# Fitting a minibinder to an acidic surface on an Asgard cytoplasmic protein

The site on this target, a cytoplasmic protein from the Asgard group, posed an awkward chemical problem. Its helices and loops mixed aspartates and glutamates with hydrophobic side chains and exposed backbone. A binder had to cover the nonpolar parts while compensating any polar groups it took away from water.

The target sequence, possibly one domain of the protein, was: MKYMFLATDDNKMQLYHLLLNAINFHESGHEVSTVLECASPKLLIGIDDGSIKLPVFDNAMELGIIDHACKACTSAFKATEAAEKLGVPLKGELNGHSDLLKFIEAGYSILTF

The starting 84-residue minibinder was: QSVKEIFKRLKKKNPKAYKIFYKFYKSIDGKKFKKNKDSLVDALAKNSKVSKKKLKKLAKKNTKRSRRPLRFIMMRAIRRILKQ

Computed backbone of the complex, before any changes:
């Protein structure tokens, strides 16, 4: 089955729990994508500079289950450089924002925390 | 510091790693990755904590999903080189 994990908050603990489940679903044989929307790209600043310690993020990146951060949201929170340095893709196909309809049409169920 | 500035610094500090990593970085859209796969794996294994076995598996798949993990690992490897 296909699951998209949608992060929207500047909240380390919410991102931790979201990614913990995303990894578990991936390891259980499901197709998983994680999308960083709204305020959640702001966390990339601290992950990049080391002020936020989040090993689950590194694991998710190494598994390839972080699809992208919203380009416009990332820019609005001044996290573009951090996303680029971390190697998080930026997508803005819907007027600068993530196009979530593409995930639904591809058969993804959306989970949020 | 921008990704452009990071690669400029890498070129000065480790020209050999720069040639390998920049070629991969420019090929991330998938069109030119095929030819530098073995040298990329060797350079990443030397400069990261990720095992060579895992890196070979990722490089063998040669898909957008397998290249995203390699890009992340590469960017962290570059930062380790620059901090030395």
């Amino acid at each position: 089955m296909k699951y998209m994990f949608l992060a929207t908050d500047d909240n380390k603990m919410q991102l931790y729990h979201l990614l913990l489940n995303a990894i578990n679903f991936h390891e259980s044989g499901h197709e998983v994508s994680t999308v960083l929307e709204c305020a959640s790209p702001k966390l990339l600043i601290g992950i990049d500079d080391g002020s936020i310690k989040l090993p689950v993020f590194d694991n998710a990146m190494e598994l390839g289950i972080i699809d992208h951060a919203c380009k416009a949201c990332t820019s609005a929170f001044k996290a573009t450089e951090a996303a680029e340095k971390l190697g998080v893709p930026l997508k803005g196909e819907l007027n600068g924002h993530s196009d979530l309809l593409k995930f639904i049409e591809a058969g993804y169920s959306i989970l949020t925390f | 510091q921008s990704v452009k500035e990071i690669f400029k610094r890498l070129k000065k500090k480790n020209p050999k790693a720069y040639k390998i990593f920049y070629k991969f970085y420019k090929s991330i859209d998938g069109k030119k990755f095929k030819k530098n796969k073995d040298s990329l794996v060797d350079a990443l294994a030397k400069n990261s904590k990720v095992s060579k076995k895992k890196l070979k598996k990722l490089a063998k798949k040669n898909t957008k999903r397998s290249r995203r993990p390699l890009r992340f690992i590469m960017m962290r490897a570059i930062r380790r080189i620059l901090k030395q």

All structures and changes in binding came from a model's prediction of each interface, and none was measured.

At the start, the binder's helix 5 ran across the site, with helices 1 and 4 contributing at the edges. Each mutant was made from the template, meaning the best design up to that point, and compared with it.

## S2D and P69Y

Pairing S2D, near the binder's N terminus, with P69Y in helix 5 was predicted to be damaging. The backbone of S2 had hydrogen-bonded to target E81, and P69 had rested against target E62 and G64. The mutant could not be placed reliably, so its contacts were unknown. Tyrosine may have been too bulky, or aspartate repelled by the acidic surface.

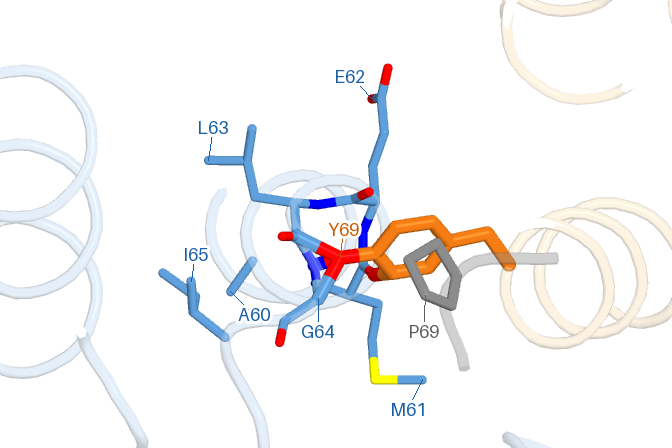
P69Y, with the old side chain in gray, the new one in orange, and target residues A60 to I65 in blue. Throughout, dashed lines are the polar contacts of just the one model drawn; the discussion ignores those that don't recur across predictions.

## L58E

The helix 4 mutant L58E was expected to be a weaker binder. Leucine had only grazed target E62, and no dependable arrangement emerged with glutamate. Repulsion between neighbouring carboxylates seemed a likelier cause than the loss of so marginal a contact.

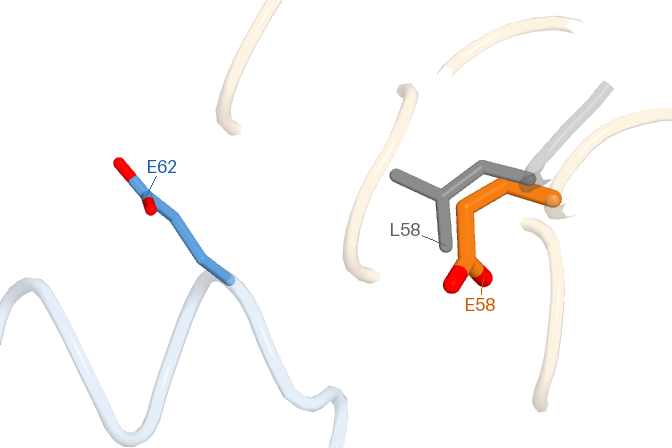
L58E beside target E62.

## R65F

In helix 5, R65F was predicted to be damaging. Arginine had hydrogen-bonded to the target backbone at V32 and G64, something a phenyl ring cannot do. That loss was a plausible cause, although the mutant's position on the target was uncertain.

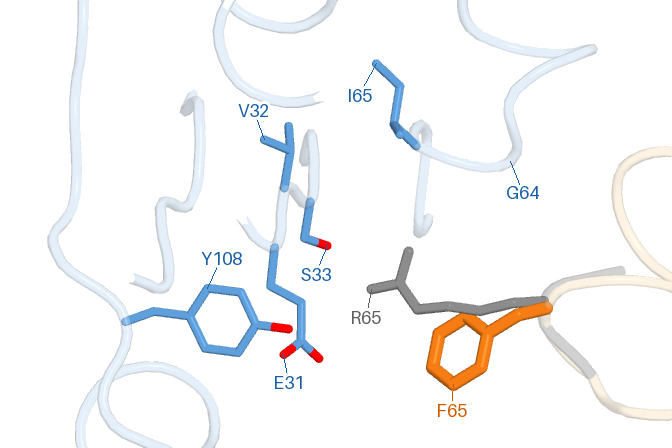
R65F near target V32, S33, G64 and Y108.

## M75I

Weaker binding was expected from M75I, further along helix 5. Methionine had lain against target K85, while the isoleucine mutant gave no trustworthy complex. A shorter, beta-branched side chain may have lacked the reach to cover the lysine's aliphatic stem.

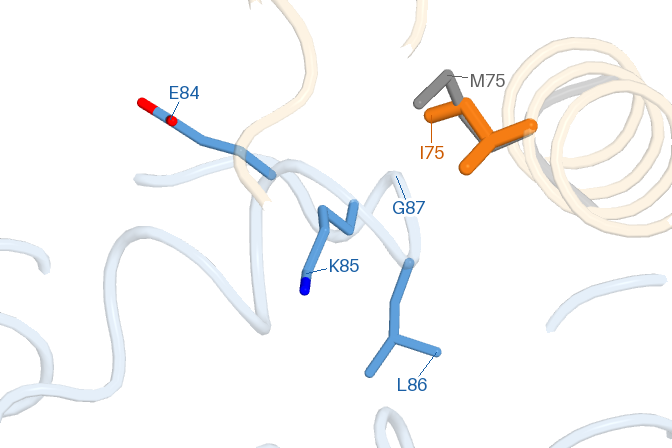
M75I overlaid on the template's pose, with target E84 to G87.

## V3R and R68L

Together, V3R in helix 1 and R68L in helix 5 were predicted to be damaging. V3 had touched target E84. R68 had formed a salt bridge with target D67 and leaned on P89, though close to the like charge of target K91. Leucine would remove both attraction and repulsion, but with the binding mode unresolved and V3R also present, its effect could not be separated.

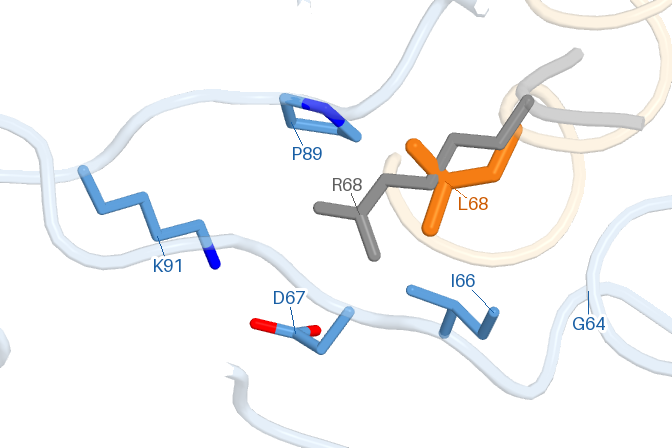
R68L among target D67, P89 and K91.

## R71E

The charge reversal R71E was expected to give a weaker binder. This helix 5 arginine had sat against target G87 without forming a salt bridge to the target. The mutant had no convincing placement, and glutamate may have either covered the glycine poorly or been repelled by nearby target E84.

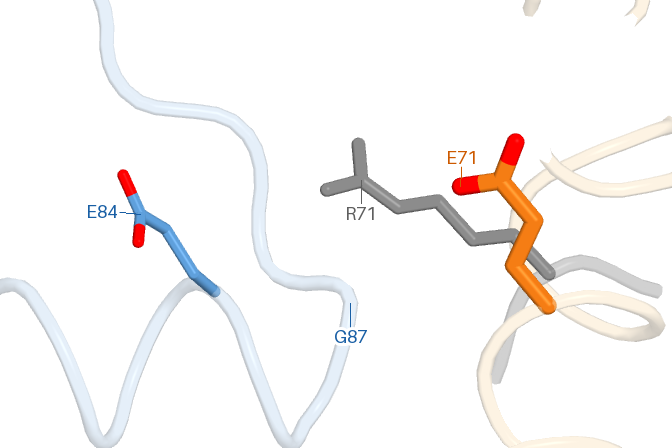
R71E with target E84 and G87.

## F72S

Shrinking the side chain in the middle of helix 5 with F72S was predicted to be damaging. Phenylalanine had nestled among target D58, M61, E62 and L86. Serine's contacts could not be established, but so small and polar a residue probably left the methionine and leucine uncovered.

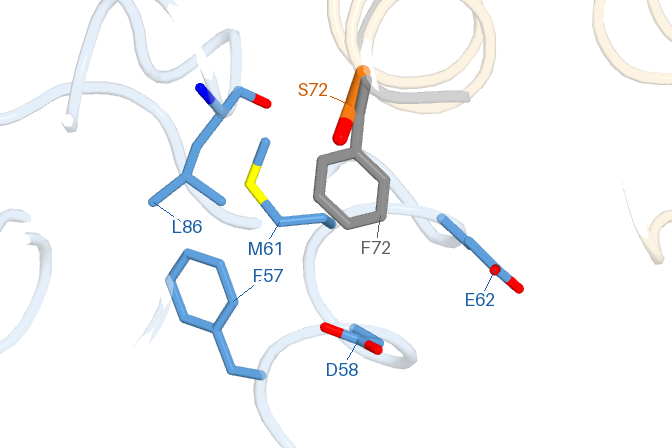
F72S superimposed on the template's pose, with target F57, D58, M61, E62 and L86.

## V3Y and M75E

The V3Y and M75E double mutant was expected to be a weaker binder. V3 and M75 had met the adjacent target residues E84 and K85, respectively. Glutamate might in principle have paired with that lysine, but it also brought negative charge towards target E84. The modelled complex was too uncertain to show which mattered, or what tyrosine contributed.

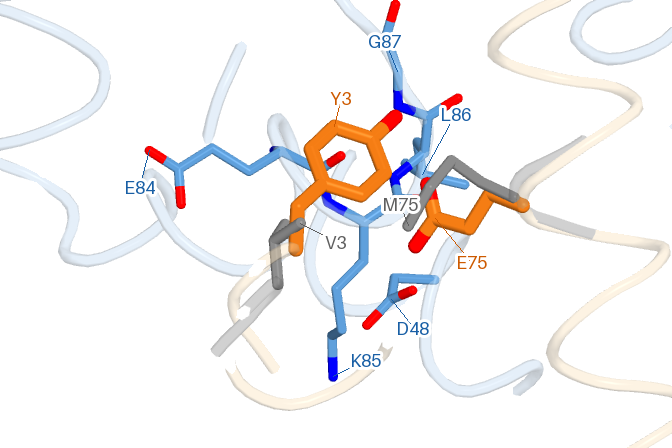
V3Y and M75E laid onto the template's pose, with target D48 and E84 to G87.

## R68K and M75Q

Combining R68K and M75Q in helix 5 was predicted to be damaging. Lysine kept the charge that had paired with target D67 but gave up arginine's broad hydrogen-bonding group. Glutamine put a polar amide where methionine had covered target K85. Either could have mattered, and no reliable structure was available to distinguish them.

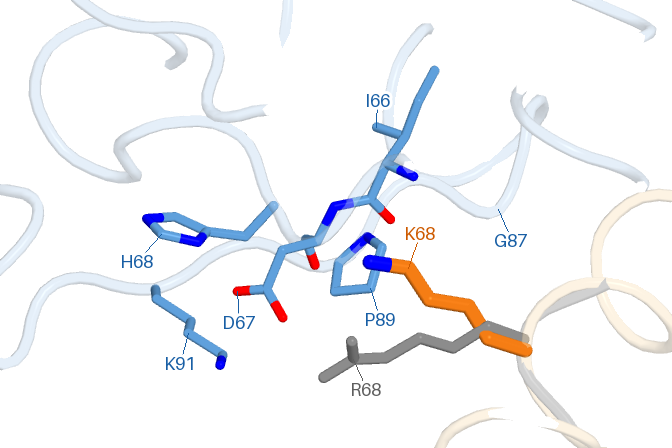
R68K overlaid on the template's pose, near target I66, D67, P89 and K91.

## V50R

V50R, in a binder loop, was predicted to be tolerated, leaving binding about the same. Valine had scarcely reached target E62, whereas arginine lay against it and formed a salt bridge. Meanwhile, the backbone of binder Q1 lost its hydrogen bond to target E81. The changes may have cancelled, and exposed salt bridges often yield little because water competes for both partners. The starting design remained the template.

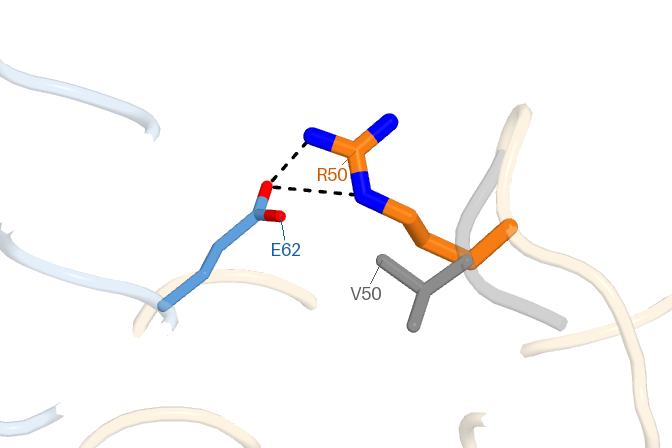
V50R beside target E62.

## L58Y and R65L

The combination of L58Y in helix 4 and R65L in helix 5 was predicted to be damaging. L58 had made only glancing contact with target E62, while R65 had hydrogen-bonded to the target backbone at V32 and G64. The mutant's orientation was too doubtful to assign new contacts. Like phenylalanine at position 65, leucine had no side-chain donor to replace those bonds, which may explain the result, though the bulkier tyrosine at 58 could also have contributed.

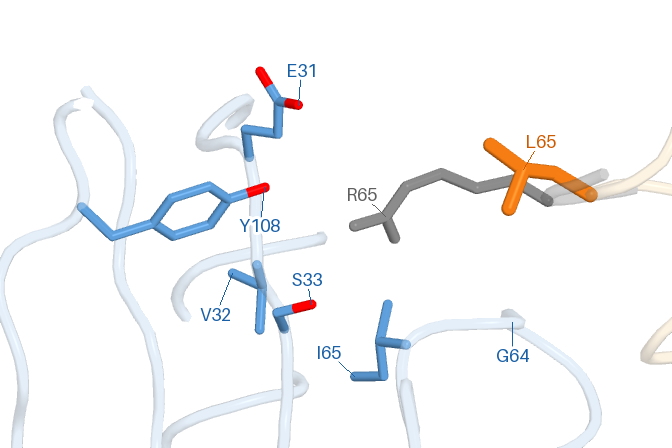
R65L near target V32, S33, G64 and Y108.

## P69A

With P69A in helix 5, the design was expected to be a much stronger binder. Alanine kept proline's contact with target E62 but no longer lay against G64. Next door, binder R68 gained a hydrogen bond to the backbone of target G64 and was no longer close to target K91.

Proline lacks an amide hydrogen and can distort a helix, so alanine may have let helix 5 settle more comfortably. P69Y had also removed proline, which suggested that small size mattered too, although S2D clouded that comparison. The P69A mutant became the template.

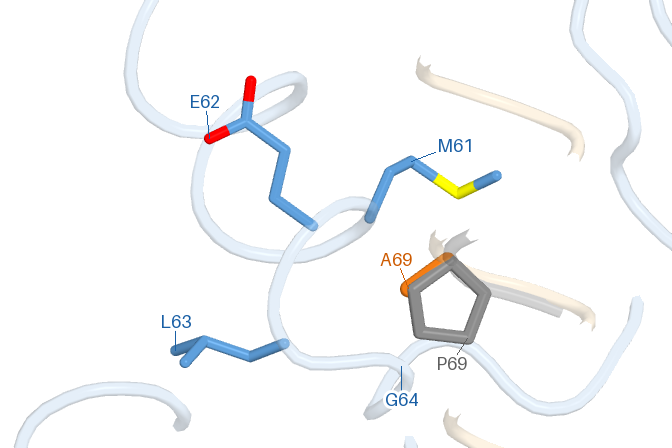
P69A beside target M61, E62, L63 and G64.

## L58H and M75W

Adding L58H in helix 4 and M75W in helix 5 was predicted to be advantageous. Where leucine had only brushed target E62, histidine hydrogen-bonded to its backbone. Tryptophan preserved methionine's contact with target K85, extended onto L86 and hydrogen-bonded to the backbone of E84. Binder Y25, in helix 2, also gained a hydrogen bond to target E84, while binder S2 lost its bond to target E81.

Both new rings offer an NH to backbone carbonyls, and the indole adds a broad nonpolar face, which plausibly suited this mixed surface. Neither mutation was tried alone, so the credit belonged to the pair. Both joined P69A in the template.

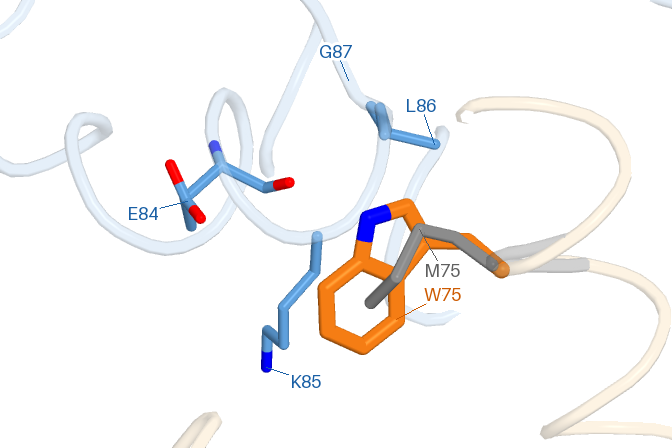
M75W against target E84, K85, L86 and G87.

## R76K

The conservative helix 5 mutation R76K was predicted to be tolerated, with no clear gain. Lysine kept the salt bridge to target D58 and added one to E62. Binder R65 gained a hydrogen bond to the target backbone at G64, but binder R79 lost its own to the backbone of target D48. This looked like an even exchange, and the template kept arginine.

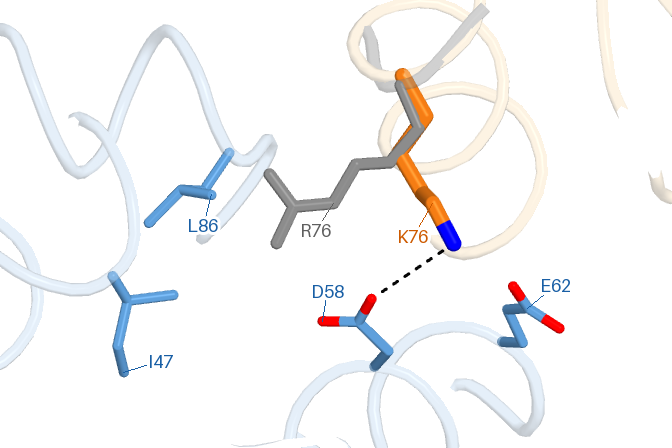
R76K with target I47, D58, E62 and L86.

## F72Y

Adding a hydroxyl through F72Y was predicted to be severely damaging. Like phenylalanine in this template, tyrosine contacted target F57, D58, M61, E62 and L86, and it also hydrogen-bonded to D58. Binder R76 gained a salt bridge to target E62, while binder R79 lost its bond to the backbone of target D48. These contacts did not explain so large a drop, though partly burying the hydroxyl may have cost more than its hydrogen bond repaid.

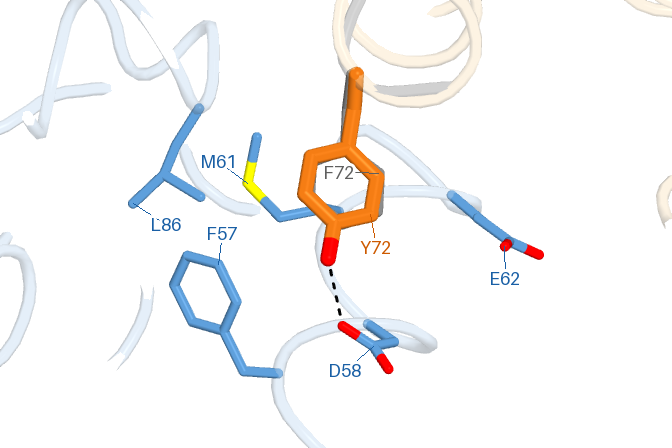
F72Y among target F57, D58, M61, E62 and L86.

## V3R and F72Y

The mutant carrying V3R and F72Y was expected to be a weaker binder. The backbone of V3 had bonded to target E81, whereas R3 bonded to the target backbone at E84 and K85. Y72 again hydrogen-bonded to target D58 but lost touch with F57.

The binder shifted, bringing its H58, R65 and R76 into new interactions with target L63, D67 and D58, respectively. Its Q1 and I6 lost their contacts with target K85, and its Y25 lost the bond to target E84. The predicted penalty was smaller than for F72Y alone, so V3R may have partly compensated.

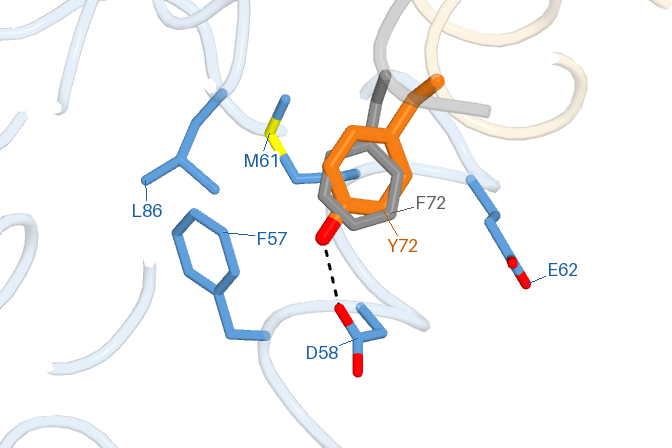
F72Y in the mutant also carrying V3R, with target F57, D58, M61, E62 and L86.

## R65Q and F72Y

A much weaker binder was expected when R65Q accompanied F72Y. Glutamine kept arginine's hydrogen bond to the backbone of target V32, lost the one to S33 and rested against G64. Tyrosine bonded to target D58 and left F57. Binder R68 gained a salt bridge with target D67, while binder I73 lost contact with target E62. F72Y alone had carried a large predicted penalty, so the effect of R65Q remained unclear.

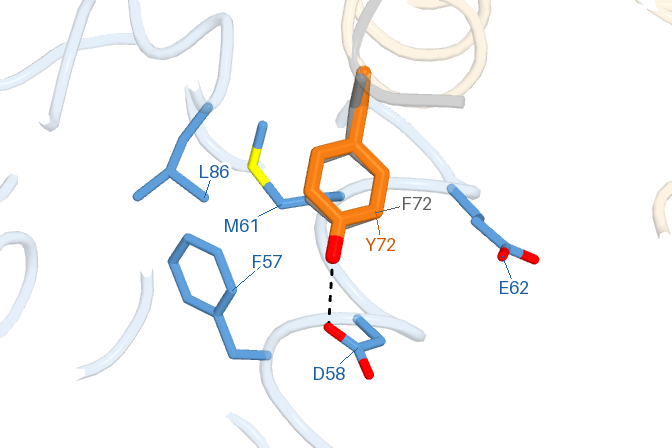
F72Y in the mutant also carrying R65Q, with target F57, D58, M61, E62 and L86.

## P69A, L58H and M75W together

The best design carried P69A, L58H and M75W. Its interface was modelled with confidence, and it was expected to be a much stronger binder than the starting design.

Its sequence was: QSVKEIFKRLKKKNPKAYKIFYKFYKSIDGKKFKKNKDSLVDALAKNSKVSKKKLKKHAKKNTKRSRRALRFIMWRAIRRILKQ

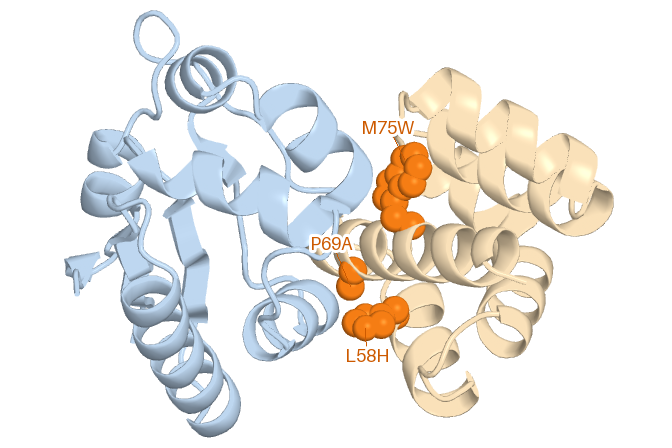
The whole final complex, with the target in pale blue, the binder in pale orange, and binder H58, A69 and W75 as orange spheres.

The predictions favored an interface carried by helix 5, with phenylalanine at binder position 72 against target F57, M61 and L86, and a small, helix-friendly residue at 69. As a pair, they favored tryptophan at 75 and histidine at 58, both hydrogen-bonding to target backbone. Around these, binder R65 and R68 supplied long hydrogen-bond donors, while positive charges at 76 and 79 met target D58 and D48. Lysine served about as well as arginine at 76.

The predictions disfavored serine or tyrosine at binder position 72, glutamate at 58 or 71, phenylalanine at 65 and isoleucine at 75. Extra salt bridges to target E62 brought no clear predicted benefit. Acidic as it was, this surface appeared to reward close fit and hydrogen bonds to its backbone more than additional charge pairing.